# Shaping a minibinder against a HicB-like antitoxin

A glutamate on a β-strand stands out in this site, with both contacting helices of the starting binder converging on it. The target is a HicB-like antitoxin domain-containing protein from Exiguobacterium, and the binder is a helical minibinder of 63 residues. All structures and binding changes here are computed, not measured.

Target sequence: MQKFKYYAVITPDLEDGGFLVRFPDLENVYTEGETLLESVKHAEEVLESMLEVMIDYNDEFSPPSPVSEITIAEGESLVAVEVNVTPKGTTGDFRR

Starting binder sequence: QRRRFLLAQIKLFARRRLSPRKYKEFERELEQAENVEEIFEVIKKFMPGRHRRMYRIIQRVLQ

The two are predicted to dock like this:
């Protein structure tokens, strides 16, 4: 089990309502929600799932940027998202 | 690589919204789709009403 923390940017969806979620440091990782709270929950789920996929396939991915390097537009929210990932092929040291 | 990511995100979205039986049907049809248009049609078939935001997410992932 390994801990990961990334910042997500949550943007109101002015076309269809609800919210869109992106991760500045993780290209191609997105999700959505009907409410801000739902969007945060979905951000946790997608982050965990996509990191699990990337680790399982030995894909490279960027480390998290410090908050000071992340720029958001007016109306967007910045949320710290922390997840624990246990890769499928990892039976390792303490995981029993 | 982008296709693998796209499919994983679509499956996560669908798992939250479909019964287990419908999810297995969706997953099977999704894995058979050969292009973005076919993927979109599978999403629309199984999850009408949620497809517009999912369509925008698909476009961003493929960009």
């Amino acid at each position: 089990m390994q801990k990961f923390k990334y910042y997500a940017v949550i943007t109101p969806d002015l076309e269809d309502g609800g919210f869109l979620v992106r991760f500045p440091d993780l290209e191609n990782v997105y999700t959505e929600g009907e409410t801000l709270l739902e969007s945060v929950k979905h951000a946790e789920e997608v982050l965990e799932s996509m990191l699990e996929v990337m680790i399982d396939y030995n894909d490279e991915f960027s480390p998290p940027s410090p908050v000071s390097e992340i720029t958001i537009a007016e109306g967007e929210s910045l949320v710290a998202v922390e997840v624990n990932v246990t890769p499928k092929g990892t039976t390792g040291d303490f995981r029993r | 690589q982008r296709r693998r990511f796209l499919l994983a995100q679509i499956k996560l979205f669908a798992r939250r919204r479909l019964s287990p039986r419908k999810y297995k049907e969706f997953e099977r049809e999704l894995e058979q789709a050969e292009n973005v248009e076919e993927i979109f049609e599978v999403i629309k078939k199984f999850m009408p009403g949620r497809h517009r935001r999912m369509y925008r997410i698909i476009q961003r992932v493929l960009q």

That glutamate is target E32. Binder helix 1 runs toward it along the target helix bearing V46, M50 and V53, while binder helix 4 lies across the target's strands.

## 1. E27R+R53K+V61I

In binder helix 4, R53 forms salt bridges with target E32 and E34, and V61 rests against target N28 and Y30. Binder E27, in helix 2, has no stable target contact. Note on this variant: predicted binding goes up, making it the incumbent, the best design so far and the base for further replacements.

K53 pairs with target D13 instead and hydrogen-bonds to the G17 backbone. I61 keeps target Y30, and R27 stays off the interface. The shorter lysine may fit this acidic patch better, though this variant cannot separate the replacements.

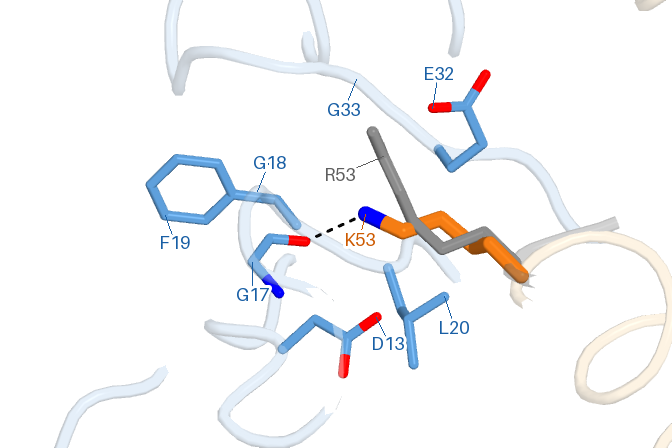
R53K near target D13, G17, L20 and E32, with the old side chain gray, the new one orange and target residues blue. Each close-up shows one of several predicted models, with close polar atoms joined by dashes; some don't hold up in repeat predictions, and the text doesn't count them.

## 2. F5K+Q9Y+L12K

In helix 1, F5 covers target M50, V53 and M54, Q9 hydrogen-bonds to the backbone of target N28 and Y30, and L12 meets target V46 and S49. With these replacements, predicted binding weakens sharply, and the incumbent stays.

No reliable bound arrangement emerges. Plausibly, the lysines put charge against a nonpolar surface, while tyrosine cannot reproduce the backbone bonds of the glutamine amide.

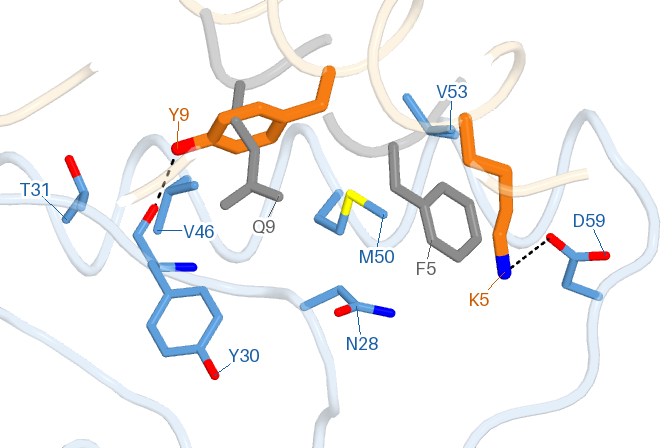
Q9Y and F5K beside target N28, Y30, V46, M50 and V53.

## 3. E31L

Binder E31 sits in helix 2 without a lasting target partner. When E31L is applied, binding is expected to persist about unchanged, so the replacement is not kept.

Leucine finds no partner either, which probably explains the indifference. Binder L12 loses contact with target S49 at no apparent cost.

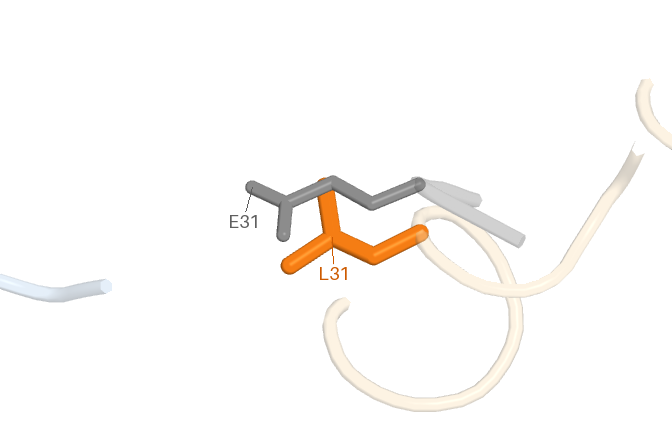
E31L, with no target residue close enough to draw.

## 4. A8V

A8, in helix 1, only grazes target M50 and V53. Here is the call for A8V: predicted binding is up, and valine joins the incumbent.

V8 settles against target M50. Its extra methyl groups likely fill nonpolar space that alanine leaves open.

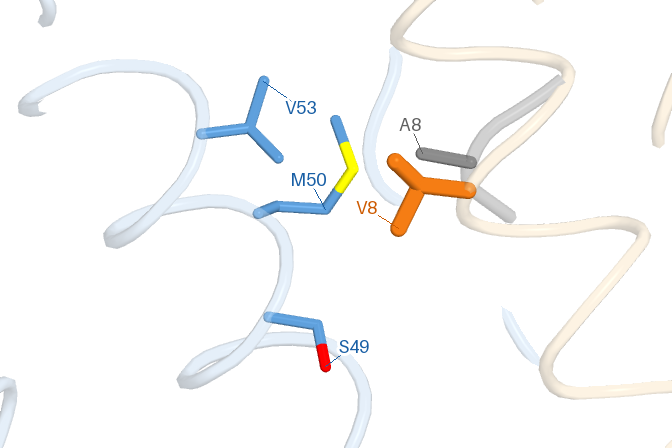
A8V beside target S49, M50 and V53.

## 5. K53R

K53 pairs with target D13 and lies against L20 and E32, and this replacement restores the starting arginine. The K53R variant's modelled binding underperforms the incumbent, so lysine stays.

Arginine regains salt bridges to target E32 and E34 but gives up the one to D13. Binder R56 also stops resting on target E15, and binder R2 loses its bridge to target E27. Where the charge lands seems to matter more than simply adding ion pairs.

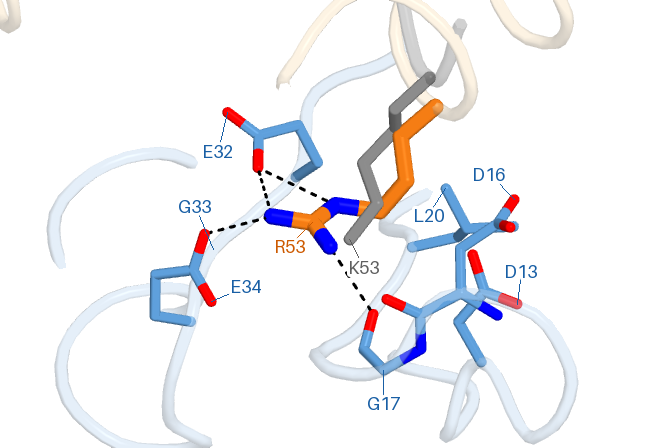
K53R among target D13, D16, G17, E32 and E34.

## 6. R17Y

R17, in helix 1, forms a salt bridge with target E32. What R17Y does, basically, is boost predicted binding, and it is carried forward.

Y17 only brushes target E32 and E34, so the contacts do not explain the gain. One possibility is less crowding of positive charges around target E32.

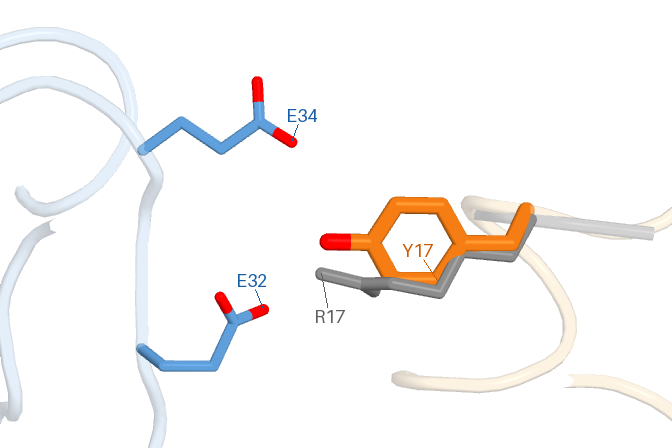
R17Y beside target E32 and E34.

## 7. F5M+V8D+R60I

F5 contacts target N28, M50, V53 and M54, and V8 meets target S49 and M50. In helix 4, R60 leans on target Y30. Note on this variant: computed binding goes down steeply, and it is dropped.

M5 no longer reaches target V53, D8 sits against target M50, and I60 retains target Y30. A carboxylate losing water against methionine is a likely cost, as is the missing aromatic ring, but neither is isolated.

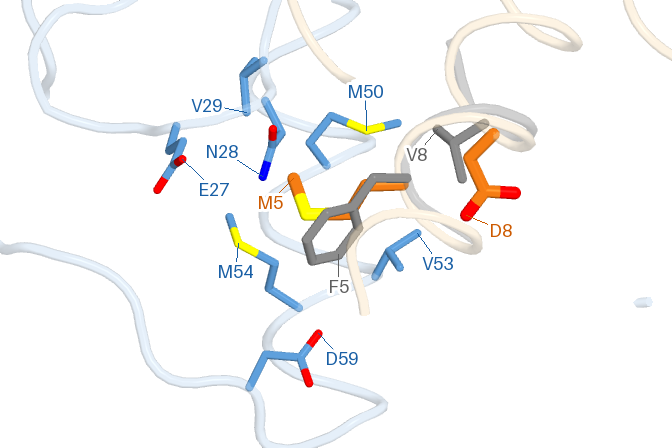
F5M and V8D near target N28, M50, V53 and M54.

## 8. R60L

R60 lies against target Y30 and makes no salt bridge to the target. With R60L, predicted binding holds steady, and the incumbent keeps arginine.

Leucine touches the same ring, suggesting that this contact does not need a charge.

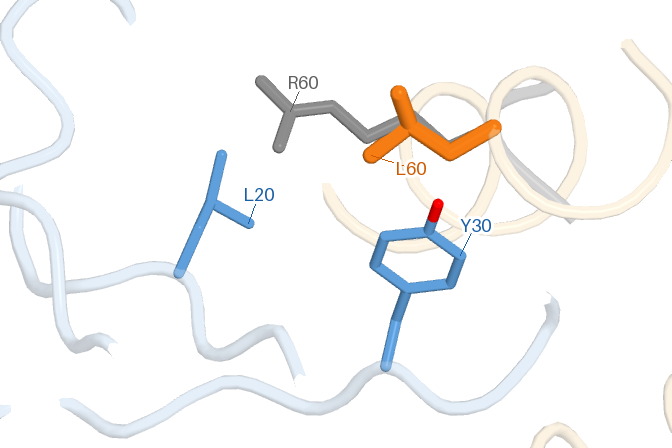
R60L beside target L20 and Y30.

## 9. I57Q

I57, in helix 4, presses against target L20, T31 and E32. When I57Q is applied, binding is expected to weaken greatly, so isoleucine remains.

Q57 turns to target Y30 and hydrogen-bonds to its backbone, while binder K53 loses its packing against target D13 and L20. The new bond apparently cannot repay the loss of a branched nonpolar side chain covering the strands.

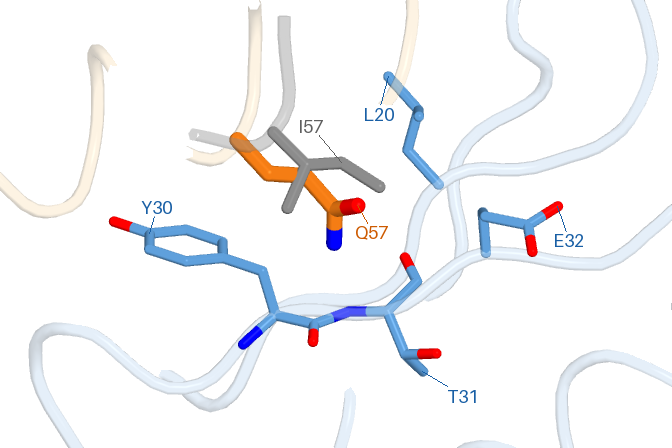
I57Q among target L20, Y30, T31 and E32.

## 10. F5Y+E31L

The F5 ring sits among target N28, M50, V53 and M54, while binder E31 is off the interface. Here is the call for F5Y+E31L: predicted binding is up, and both enter the incumbent.

Y5 keeps the ring's contacts and adds a hydrogen bond to target D59. L31 still has no target partner and was neutral alone, so the tyrosine hydroxyl is the likelier cause.

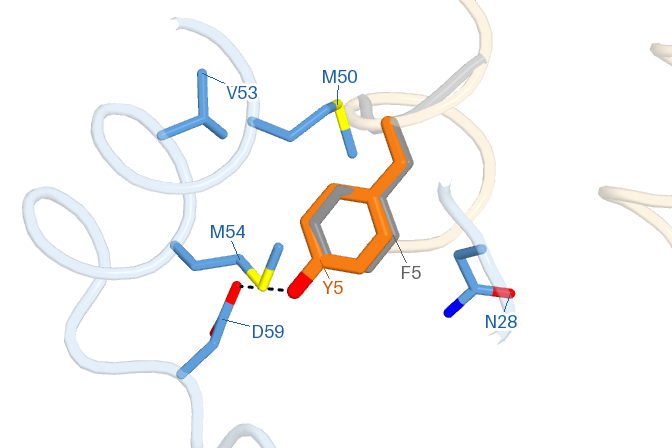
F5Y among target N28, M50, V53, M54 and D59.

## 11. R16T

R16, in helix 1, bridges target E32 and E45, hydrogen-bonds to T31 and rests on H42. The R16T variant's modelled binding falls far below the incumbent's, and it is discarded.

T16 only skims target E38 and H42. Short and uncharged, threonine presumably cannot link the acidic groups on the target's strand and helix.

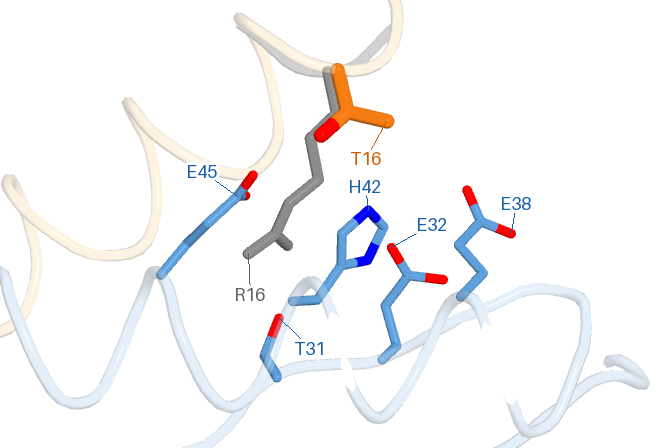
R16T near target T31, E32, E38, H42 and E45.

## 12. Y5F+R60W

Y5 hydrogen-bonds to target D59, and R60 touches target Y30. What this pair of replacements does is reduce predicted binding, so neither is kept.

F5 preserves the ring packing but loses the hydrogen bond, while W60 reaches target L20 as well as Y30. This agrees with a useful hydroxyl at position 5, although the bulky tryptophan could also contribute.

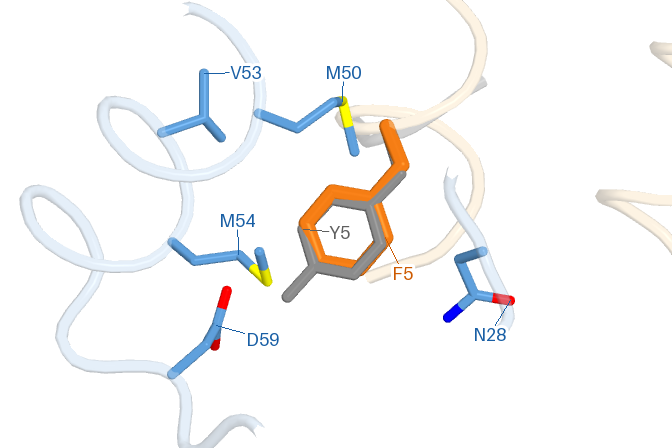
Y5F beside target M50, V53, M54 and D59.

## 13. R4N

R4, early in helix 1, lies along target V53 and Y57 and pairs with D59. Note on R4N: computed binding stays put, and so does the incumbent.

N4 touches target Y57 and hydrogen-bonds to it, and binder Q1 and Y5 also gain contact with that ring. These additions may offset the lost salt bridge.

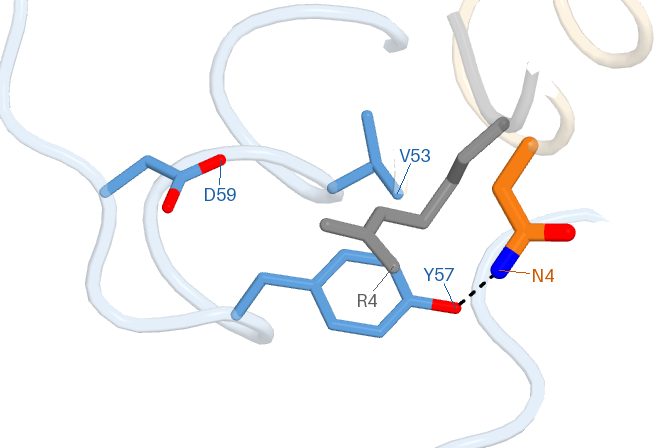
R4N beside target V53, Y57 and D59.

## 14. K11L+F13M+R50K

In helix 1, K11 has no regular target contact and F13 rests on target E32. In helix 4, R50 pairs with target E34. With these replacements, predicted binding improves, and all are carried forward.

L11 remains off the interface, M13 lightly touches target T31 and E32, and K50 keeps the salt bridge. Among other shifts, binder R16 gains a hydrogen bond to the target E32 backbone. Flexible methionine may make room for it, but no single replacement can be credited.

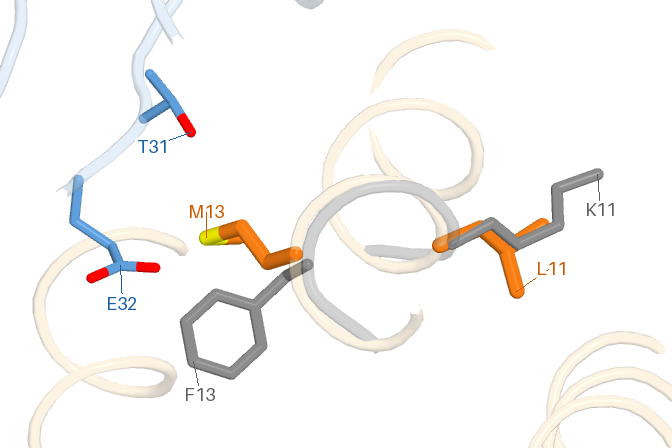
F13M and K11L, with target T31 and E32.

## 15. R60S

R60 still leans on target Y30. When R60S is applied, binding is expected to remain much the same, and serine is not adopted.

S60 also touches target Y30, and binder R27 gains a hydrogen bond to the backbone of target R96. Position 60 seems not to require a long side chain.

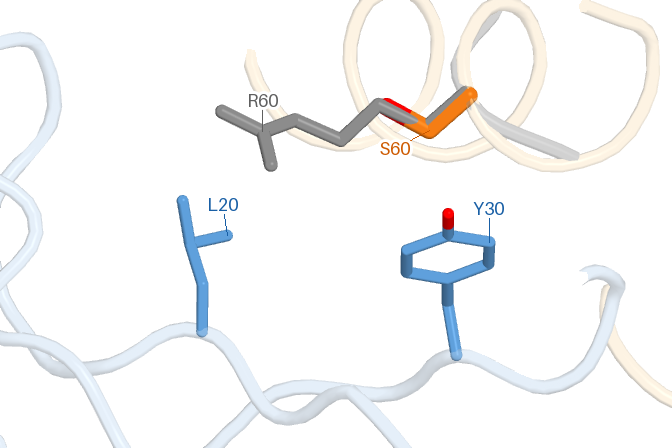
R60S beside target L20 and Y30.

## 16. K53P

K53 pairs with target D13 and hydrogen-bonds to the backbone of target G17 and F19. Here is the call for K53P: predicted binding is down by a wide margin, and lysine is retained.

P53 makes only glancing contact with target D16. Proline removes the ammonium group behind those bonds and, lacking a backbone NH, may also distort helix 4.

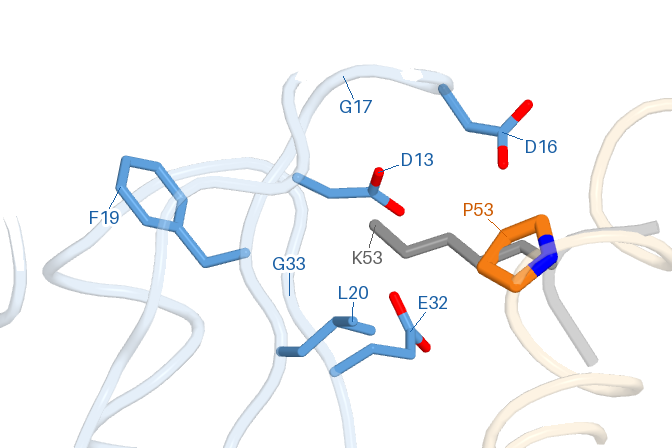
K53P near target D13, D16, G17 and F19.

## 17. M13T+R16H+I57K

M13 grazes target T31 and E32, R16 bridges target E32 and E45, and I57 covers target L20 and E32. This variant's modelled binding trails far behind the incumbent, which stands.

T13 scarcely reaches target E32. H16 hydrogen-bonds to target H42 and E45 but forms no salt bridges, and K57 pairs with target E32 while leaving L20. The earlier losses at binder positions 16 and 57 make both plausible causes.

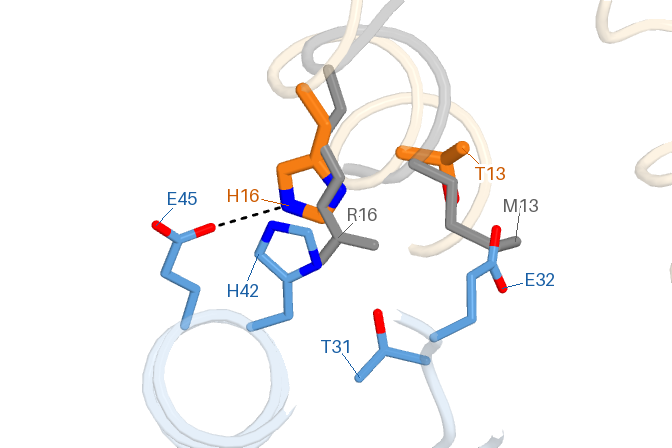
R16H and M13T near target T31, E32, H42 and E45.

## 18. Q1S+H51F+R60L

Q1, at the binder's N-terminus, touches target Y57. In helix 4, H51 has no consistent target partner and R60 rests on target Y30. What this combination does is boost predicted binding, and it becomes the incumbent.

Neither S1 nor F51 holds a target contact, and L60 keeps target Y30. R60L alone was neutral earlier, and the contacts do not explain this gain.

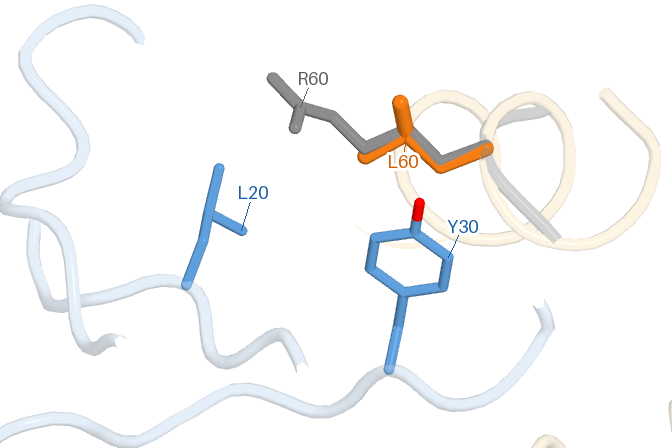
R60L with target L20 and Y30.

## The resulting design

Variant 18 is the overall best, with a confidently modelled interface and predicted binding far better than the start. It carries Q1S+F5Y+A8V+K11L+F13M+R17Y+E27R+E31L+R50K+H51F+R53K+R60L+V61I.

Final binder sequence: SRRRYLLVQILLMARRYLSPRKYKEFRRELLQAENVEEIFEVIKKFMPGKFRKMYRIIQLILQ

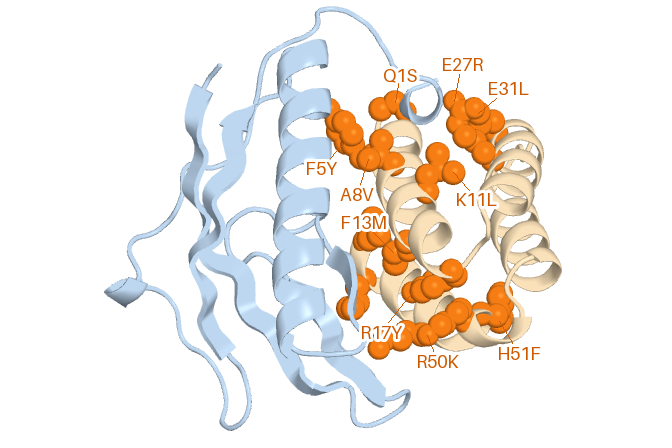
The whole final complex, with the target pale blue, the binder pale orange and side chains that differ from the start as orange spheres.

## What this target wants

On binder helix 1, the predictions favor covering the nonpolar surface around target M50 with valine at 8 and tyrosine at 5, whose hydroxyl reaches target D59. They also favor arginine at 16, spanning target E32 and E45, and tyrosine over arginine at 17. Binder Q9, bonded to the target backbone, and L12, against target V46, look worth preserving, although neither is tested alone.

On helix 4, the predictions favor lysine at 53, directed at target D13 and the G17 backbone, and nonpolar isoleucine at 57 over target L20. Binder K50, R52 and R56 supply positive charge to the surrounding acidic residues. Binder positions 4 and 60 are more forgiving, accepting asparagine at the former and leucine or serine at the latter.

The predictions argue against shortening R16, placing proline or arginine at 53, or making 57 polar. Charge at 5, 8 or 12 also looks unfavorable, though that evidence comes only from combined replacements.